# Designing a nanobody against a bacterial acylphosphatase

The target is a bacterial acylphosphatase, a small enzyme that hydrolyzes acyl phosphates. The binder is a 118-residue nanobody, numbered sequentially rather than by an antibody scheme.

Target sequence: MPTRKFEVKGRVQGVGFRWFTRTQAINLGLSGTTRNMLNGDVEVVLEGSDKDLAKMKSLLKKGPPSSRVDEVDSREVKEDLGLGFEILPTSSE

Starting nanobody: QVQLVESGGGLVQPGGSLRLSCVDSRSLFRFGEMNWYRQAPGKERELVAALSSNGIASYADSVKGRFTISRDNAKNTVYLQMRDLKPEDTAVYYCNLEFFGPGLESPWGQGTQVTVSS

Co-folded model of the target and the binder:
């Protein structure tokens, strides 16, 4: 199944975005990770069907109630993801 | 309802030191990631330092080697120790707990001013 990296831009840190993302990914049964980036973005990496990844992109564009999502960039990536969904420590990548 | 309170800001000369504190009256630090952000006049707010619930710290390049984030669970306090302060560090510093769990808001503090000038 494809793996996609999403870069979520806007007022998206400090508003519960990563917990929201984890909740939605678990509800869809997707493996992946999320973390805050030092540039202010939220990164989400997900493995799933194209249909489920499209659903996740739509959910990320909404975000949790306290967020303002300005842009969600996405691209296919080649990453080995573990099972389940994990919130990773903040990173500079 | 006040959940996070920052303190420790002030006026300092270049090369000086300050320690900022952030107290969480609800003792929720263990359930999320604690962050320090800063915002200078006319600039966007930037993430300065983060401390994960399991103790992993990360820092913006502009402050690496000069700032240290830490916590004291017994006092429900997260610290930002700032050393070798520079005029470009002048900003309002905010703490934030991003909670990882159902039913709680991710609170922000009100901010504390740090001014570095000769």
């Amino acid at each position: 199944m494809p793996t996609r990296k999403f870069e979520v831009k806007g007022r998206v840190q400090g508003v519960g975005f990563r917990w929201f993302t984890r909740t939605q990914a678990i509800n869809l049964g997707l493996s992946g990770t999320t973390r805050n980036m030092l540039n202010g973005d939220v990164e989400v990496v997900l493995e799933g069907s194209d249909k489920d990844l499209a659903k996740m992109k739509s959910l990320l564009k909404k975000g949790p109630p306290s967020s303002r999502v300005d842009e969600v960039d996405s691209r296919e990536v080649k990453e080995d993801l573990g099972l389940g969904f994990e919130i990773l420590p903040t990173s500079s990548e | 309802q006040v959940q996070l309170v920052e303190s420790g800001g002030g006026l300092v000369q270049p090369g000086g030191s300050l320690r900022l504190s952030c107290v969480d009256s609800r003792s929720l630090f263990r359930f999320g990631e604690m962050n320090w952000y800063r915002q200078a006049p006319g600039k966007e707010r930037e993430l300065v330092a983060a401390l994960s619930s399991n103790g992993i710290a990360s820092y913006a390049d502009s402050v690496k080697g000069r700032f240290t984030i830490s916590r004291d669970n017994a006092k429900n306090t997260v610290y930002l120790q700032m050393r070798d302060l520079k005029p470009e560090d002048t900003a309002v510093y905010y703490c934030n707990l991003e909670f990882f769990g159902p039913g709680l808001e991710s609170p922000w503090g009100q901010g504390t001013q740090v001014t570095v000038s000769s």

The target site combines a loop (Gln13 to Gly16), the adjoining helix (Phe17 to Trp19), a stretch from Asn36 to Leu38, and a segment near the C-terminus (Ile87 to Thr90). Every structure here, and every gain, loss or tie in affinity, is a computational estimate rather than a measurement.

At the start, the nanobody's Glu33 and Glu98 form salt bridges with target Arg18. CDR2 lies against target Pro89 and Thr90, while CDR3 meets the loop and helix. Each variant is built on the running best and compared with it.

## S58D + S106G

Consider S58D + S106G: predicted affinity falls sharply, and the starting design stays. In CDR2, Ser58 had hydrogen-bonded to the backbone of target Thr90; in CDR3, Ser106 only grazed the target loop. The variant cannot be placed reliably. Aspartate may suit a backbone contact poorly, or glycine may loosen CDR3.

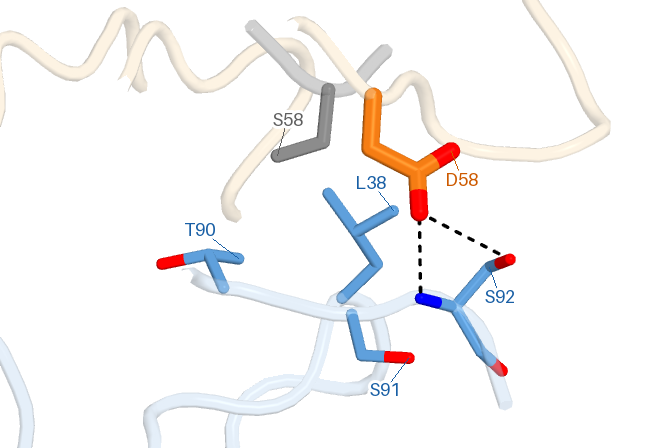
S58D near target Leu38, Thr90 and Ser91, with the old side chain gray, the new one orange and target residues blue. Dashes in these pictures mark polar contacts in a single prediction; a bond that most other predictions lack is treated as absent in the text.

## A57T + L104Y

For A57T + L104Y, the predicted direction of binding is upward, making this the running best. Position 57 in CDR2 has no lasting contact either way. In CDR3, Leu104 had none, but Tyr104 rests against target Trp19, Phe20, Pro64 and Pro65, a nonpolar patch suited to a ring. Binder Ser106 also gains a hydrogen bond to the target Gly14 backbone. The tyrosine plausibly helps, though it is not tested alone.

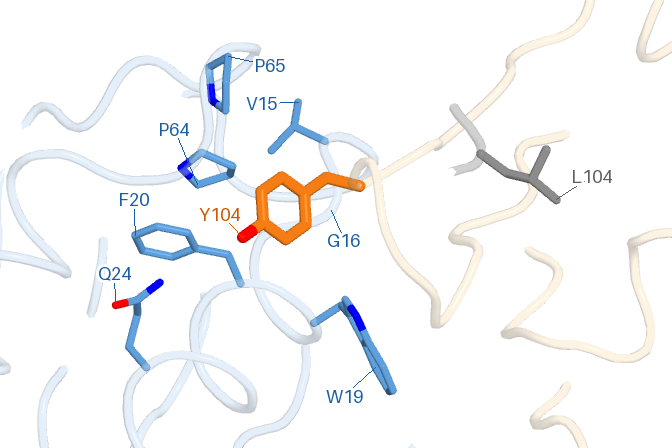
L104Y near target Trp19, Phe20, Pro64 and Pro65, with the old binder laid onto the new pose.

## I56L + Y104W

My read on I56L + Y104W is a predicted loss in affinity, so neither is kept. Leu56 in CDR2 meets target Pro89 as isoleucine did. Trp104 covers the tyrosine's patch and adds target Gly16. These contacts do not explain the decline.

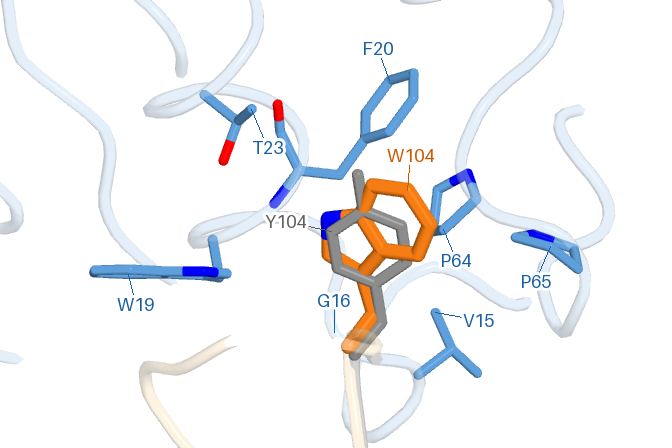
Y104W beside target Gly16, Trp19, Phe20, Pro64 and Pro65.

## F29S + F99L

It would seem that F29S + F99L leaves computed affinity higher, and both carry forward. Position 29 in CDR1 makes no persistent target contact, and position 99 in CDR3 only brushes target Trp19, before and after. Any benefit may be indirect, perhaps through loop shape.

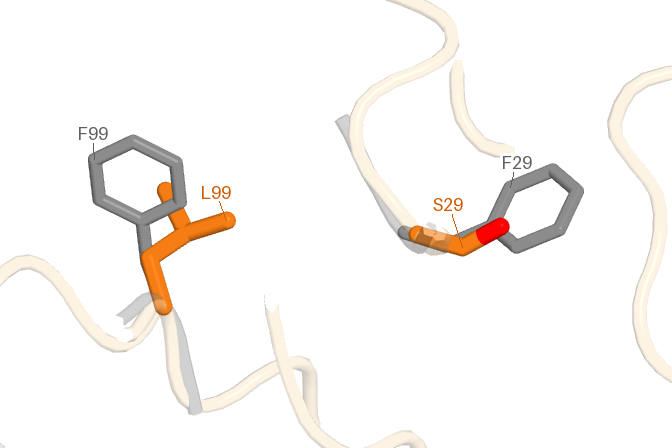
F99L and F29S, with no target residue close enough to draw.

## E98V + Y104F

E98V + Y104F is classed as strongly affinity-reducing in the prediction and is dropped. Binder Glu98 had paired with target Arg18 and hydrogen-bonded to the backbone of Gly14, Gly16 and Phe17. Valine can do neither, and Phe104 lacks the tyrosine hydroxyl. No dependable complex emerges, plausibly because the carboxylate is gone.

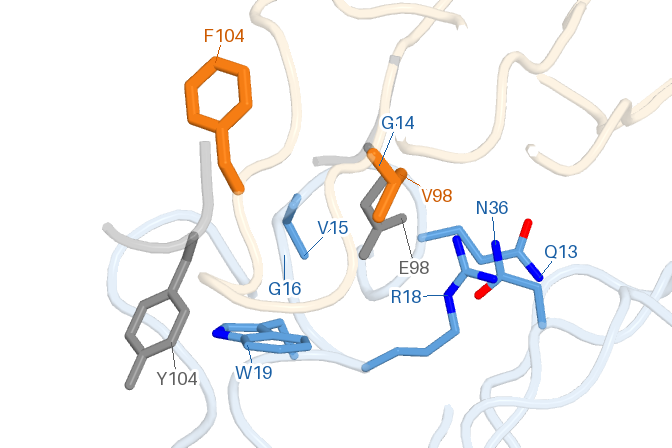
E98V + Y104F laid onto the earlier design's pose, near target Gly14, Gly16, Arg18 and Trp19.

## E98Y + F100K

The computed verdict on E98Y + F100K is a badly impaired binder, which is set aside. Tyr98 leans on target Arg18 and Ile87 without glutamate's polar bonds. In CDR3, Phe100 had covered target Arg18, Trp19 and Ile87; Lys100 retains only Ile87. The nanobody shifts, losing CDR2 packing despite a new salt bridge from its Glu44 to target Arg68. Removing an acid and adding a base probably suits Arg18 poorly.

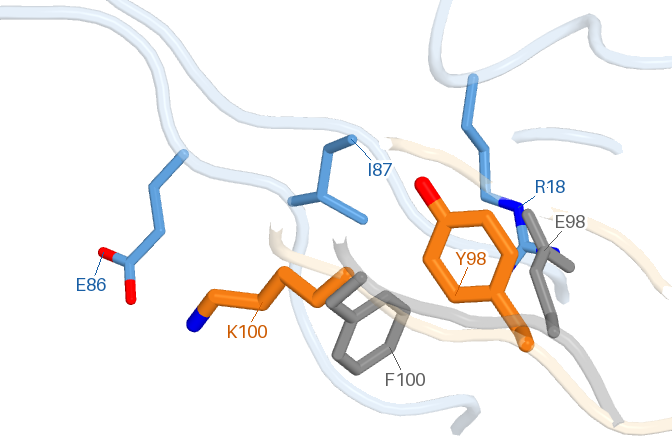
E98Y + F100K near target Arg18, Glu86 and Ile87, with the old binder laid onto the new pose.

## E98D + Y104F

With E98D + Y104F, modelled affinity is greatly lowered, and the running best stands. Asp98 keeps the salt bridge to target Arg18 but loses the backbone hydrogen bonds, while Phe104 leaves the nonpolar patch. Aspartate is one methylene shorter than glutamate, so it may supply the charge without the reach.

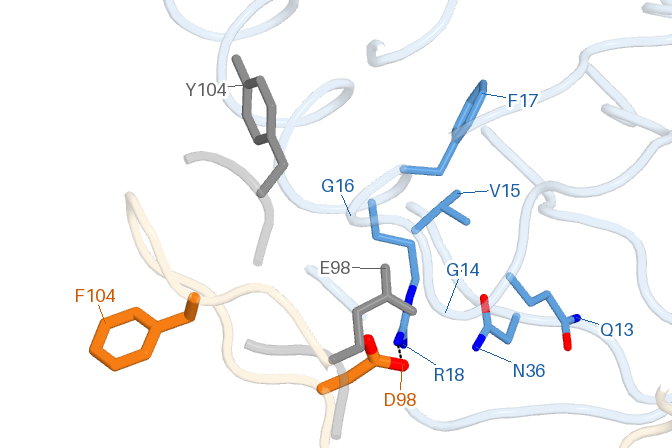
E98D + Y104F, with target Gly14, Gly16, Phe17 and Arg18.

## E33Q + N96S

For E33Q + N96S, predicted binding moves steeply downward, and the pair is discarded. Glu33 in CDR1 had linked target Arg18 and Thr90, whereas Asn96 in CDR3 only skimmed target Gly14. The variant finds no convincing placement. Neutral glutamine cannot form a salt bridge, which makes it the likelier cause.

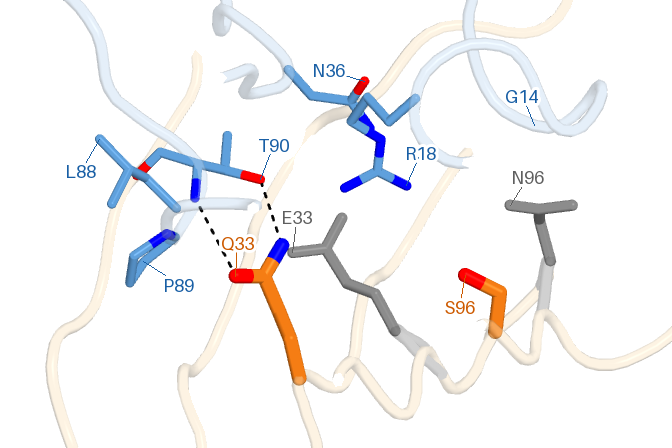
E33Q + N96S near target Gly14, Arg18 and Thr90.

## Y59F + G101Y

I read Y59F + G101Y as making no real difference to predicted affinity, so the running best is unchanged. Position 59 in CDR2 stays at the fringe of target Leu38. Position 101 in CDR3 hydrogen-bonds to target Trp19 through its own backbone, which tyrosine manages as glycine did.

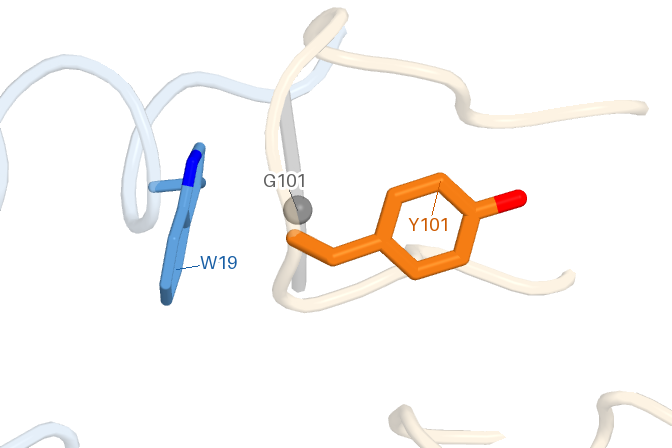
G101Y beside target Trp19.

## P102I + Y104M

P102I + Y104M appears to leave computed affinity far lower and is not retained. Ile102 in CDR3, like proline, has only glancing contact with target Trp19. Met104 loses the nonpolar patch, and binder Glu98 loses its bonds to the backbone of target Gly14 and Phe17. Replacing a rigid proline may unsettle CDR3, though the methionine could also contribute.

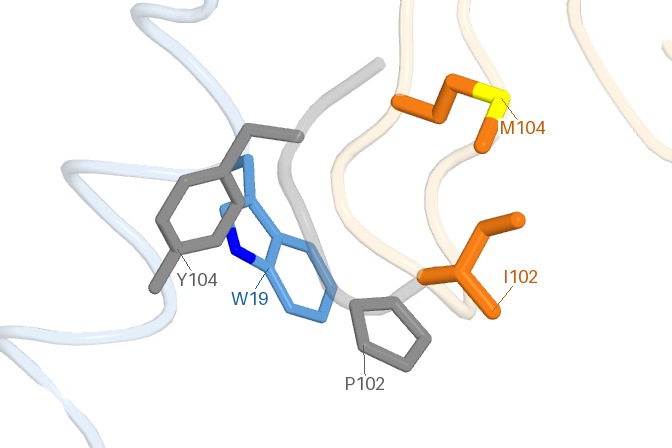
Y104M + P102I near target Trp19, with the old binder laid onto the new pose.

## A50K + Y59G

The prediction classes A50K + Y59G as strongly affinity-reducing, and neither is adopted. Ala50 in CDR2 had fitted against target Thr90, with binder Tyr59 peripheral. The modelled binding arrangement becomes unreliable. Lysine may crowd Thr90, while glycine may weaken the nanobody's strand.

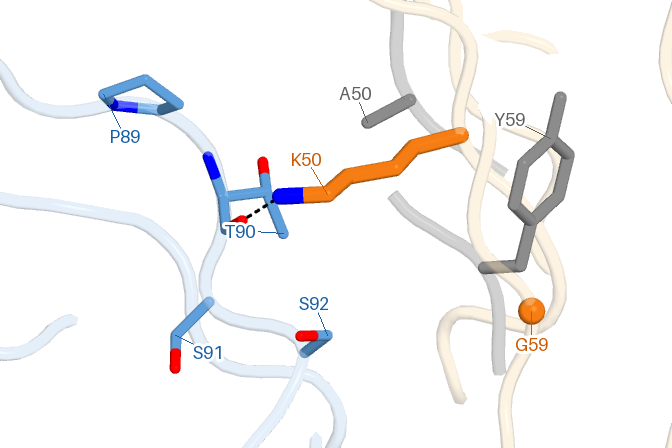
A50K + Y59G near target Pro89, Thr90 and Ser91.

## G101E + P102V

For G101E + P102V, the predicted verdict is a much weaker binder, so the running best remains. Glu101 loses the backbone hydrogen bond to target Trp19, and Val102 has no sustained contact. Binder Phe100 also leaves Trp19, and Glu98 loses its bond to target Gly14. Since position 101 accepted tyrosine, the new charge or the missing proline is a better suspect than bulk.

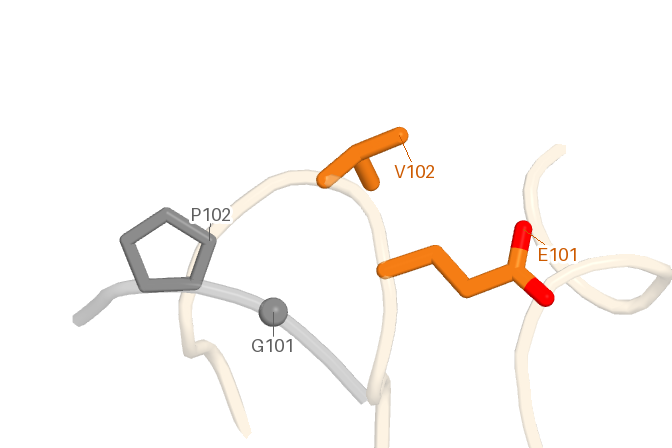
G101E + P102V, with the old binder laid onto the new pose and no target residue close enough to draw.

## E33D + Y104F

Consider E33D + Y104F: predicted affinity is lowered, and the variant is dropped. Asp33 still pairs with target Arg18 but loses the Thr90 hydrogen bond, perhaps for lack of reach. Phe104 keeps only Trp19 of the target patch, and binder Glu98 loses bonds to the target backbone. Either mutation could be responsible.

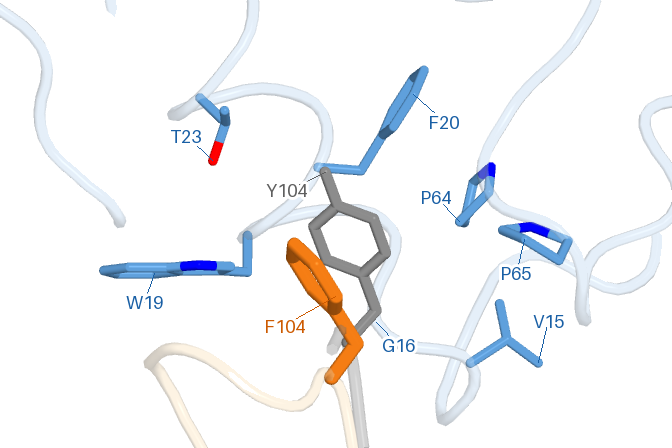
Y104F near target Trp19, Phe20, Pro64 and Pro65.

## E98W + F100V

The computed direction for E98W + F100V is sharply downward, and the pair is set aside. Trp98 lies against target Arg18, Trp19 and Ile87, the residues binder Phe100 had covered, while Val100 hardly reaches the target. The nanobody shifts and loses CDR2 packing. Aromatic bulk seems a poor substitute for glutamate's polar bonds.

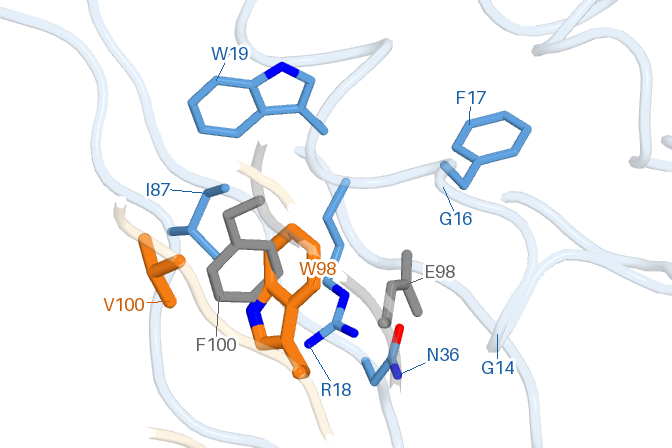
E98W + F100V near target Arg18, Trp19 and Ile87.

## N96L + S106Y

My reading of N96L + S106Y is a predicted loss in affinity, so neither carries forward. Leu96 presses on target Gly14. Tyr106 spreads over target Gly14 to Gly16 but gives up serine's hydrogen bond. Binder Glu98 gains a bond to target Asn36 while losing those to Gly16 and Phe17. Added bulk may displace the polar groups this loop prefers.

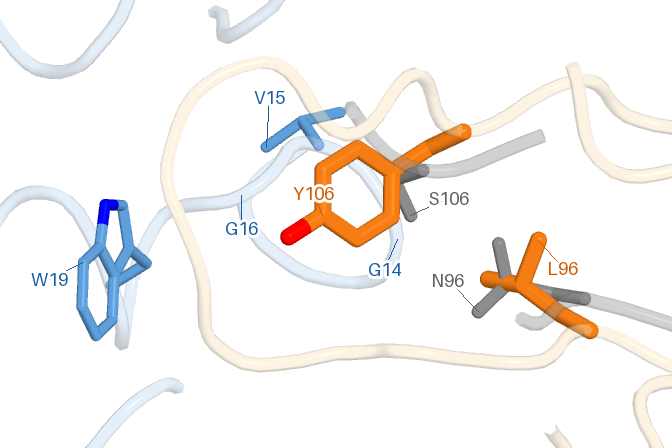
S106Y + N96L beside target Gly14, Val15, Gly16 and Trp19.

## A50G + S106G

A50G + S106G would seem to leave predicted affinity much lower, and it is discarded. Glycines remove the binder's methyl against target Thr90 and its hydroxyl beside target Gly14. No trustworthy complex results. Both variants containing S106G behave this way, which casts suspicion on it without isolating it.

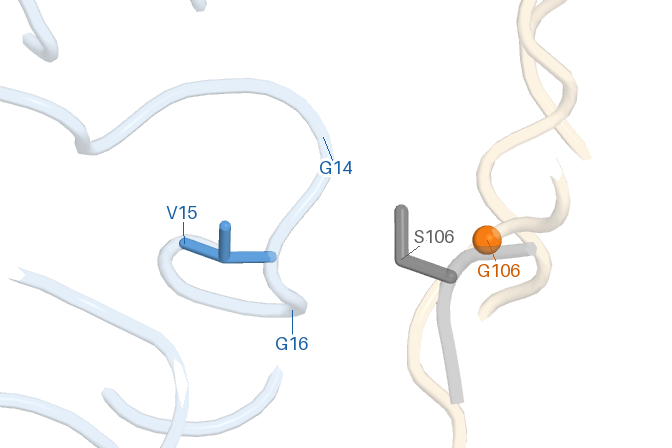
S106G beside target Gly14, Val15 and Gly16.

## S58M + Y59V

S58M + Y59V is classed as affinity-reducing by the calculation and is not kept. Met58 touches target Leu38, Thr90 and Ser91 but loses serine's hydrogen bond to the Thr90 backbone. Val59 remains marginal to target Leu38. Broader packing may not repay the lost bond.

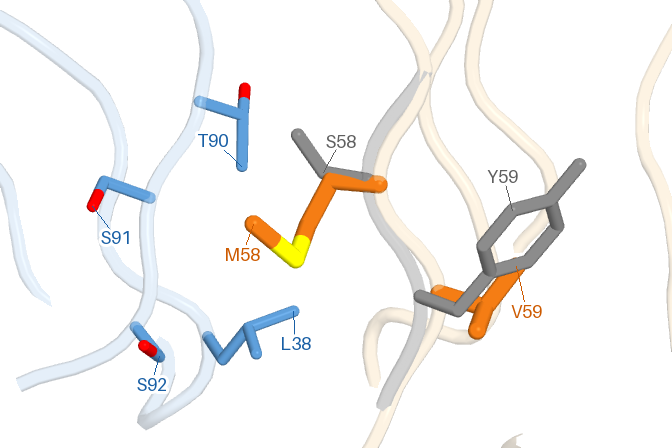
S58M + Y59V near target Leu38, Thr90 and Ser91.

## S52F + Y104G

The predicted verdict on S52F + Y104G is an improved binder, which becomes the running best. Ser52 in CDR2 had no regular contact, but Phe52 settles against target Ile87, Leu88 and Pro89, a hydrophobic surface suited to its ring. Gly104 gives up the nonpolar patch and only grazes target Gly16 and Trp19. Phe52 may outweigh that loss, or glycine may relax CDR3; either way, a ring at 104 is dispensable here.

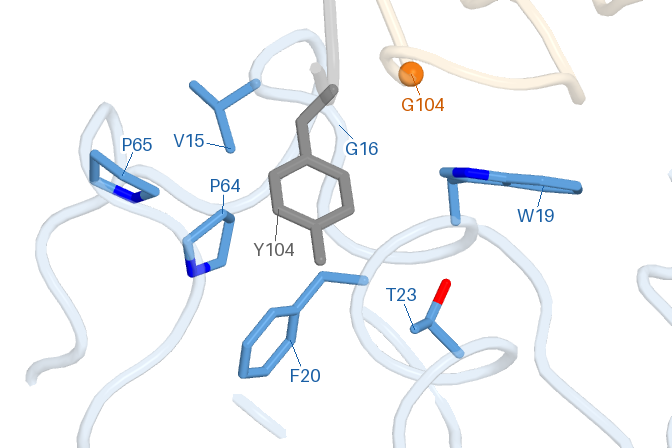
Y104G near target Gly16, Trp19, Phe20, Pro64 and Pro65.

## E98D + G104Y

With E98D + G104Y, modelled affinity is lowered, and the running best stands. Tyr104 regains the nonpolar patch. Asp98 again holds target Arg18 while losing the backbone bonds, here to Gly14 and Gly16. The restored packing apparently does not make up for the shorter acid.

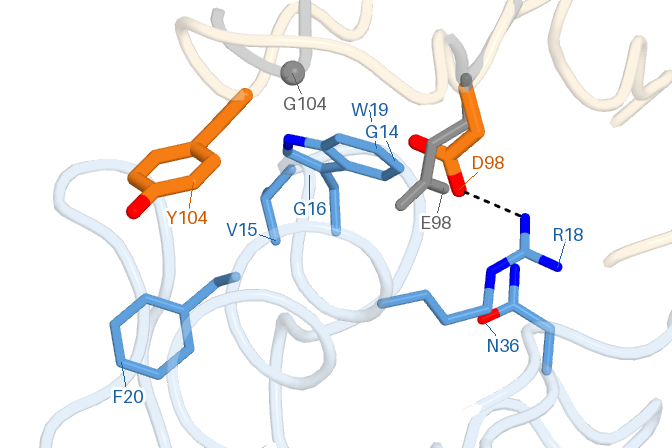
E98D + G104Y near target Gly14, Gly16, Arg18, Trp19 and Phe20.

## The resulting design

The overall best carries F29S + S52F + A57T + F99L + Y104G. Its predicted binding is far better than that of the start, and its interface is modelled with confidence.

Final nanobody: QVQLVESGGGLVQPGGSLRLSCVDSRSLSRFGEMNWYRQAPGKERELVAALFSNGITSYADSVKGRFTISRDNAKNTVYLQMRDLKPEDTAVYYCNLELFGPGGESPWGQGTQVTVSS

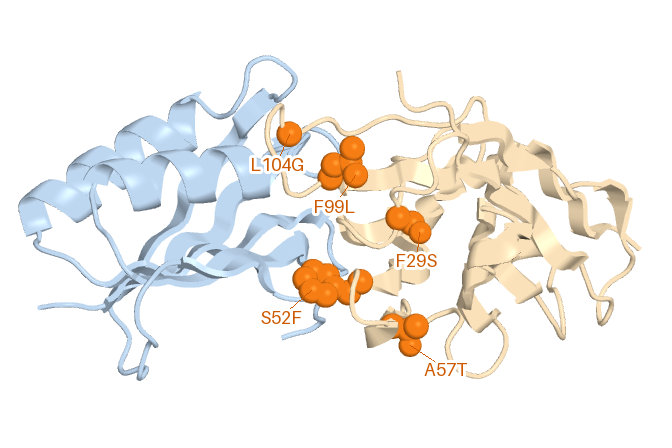
The whole final complex, with the target pale blue, the binder pale orange and side chains that differ from the start as orange spheres.

## What this target wants

Because mutations came in pairs, preferences at single positions are inferences. The predictions favor glutamates at binder positions 33 and 98. Both pair with target Arg18, while Glu33 also reaches Thr90 and Glu98 the backbone of the Gly14 loop. Every variant that shortens or neutralizes either fares worse.

Around these acids, the models favor phenylalanine at binder position 52, against target Ile87 to Pro89, and at 100, against target Arg18, Trp19 and Ile87. They favor small side chains beside the target backbone: Ala50 and Ser58 at Thr90, and Ser106 at Gly14. Binder Ile56 covers target Pro89, and the untested framework residues Tyr37, Leu47 and Trp108 meet target Gln13, Leu38 and Gly14, respectively.

Binder position 104 can be tyrosine or, alongside Phe52, glycine. The predictions discourage replacing binder Pro102, putting lysine at 50 or 100, and trading hydrogen bonds to the target backbone for extra bulk.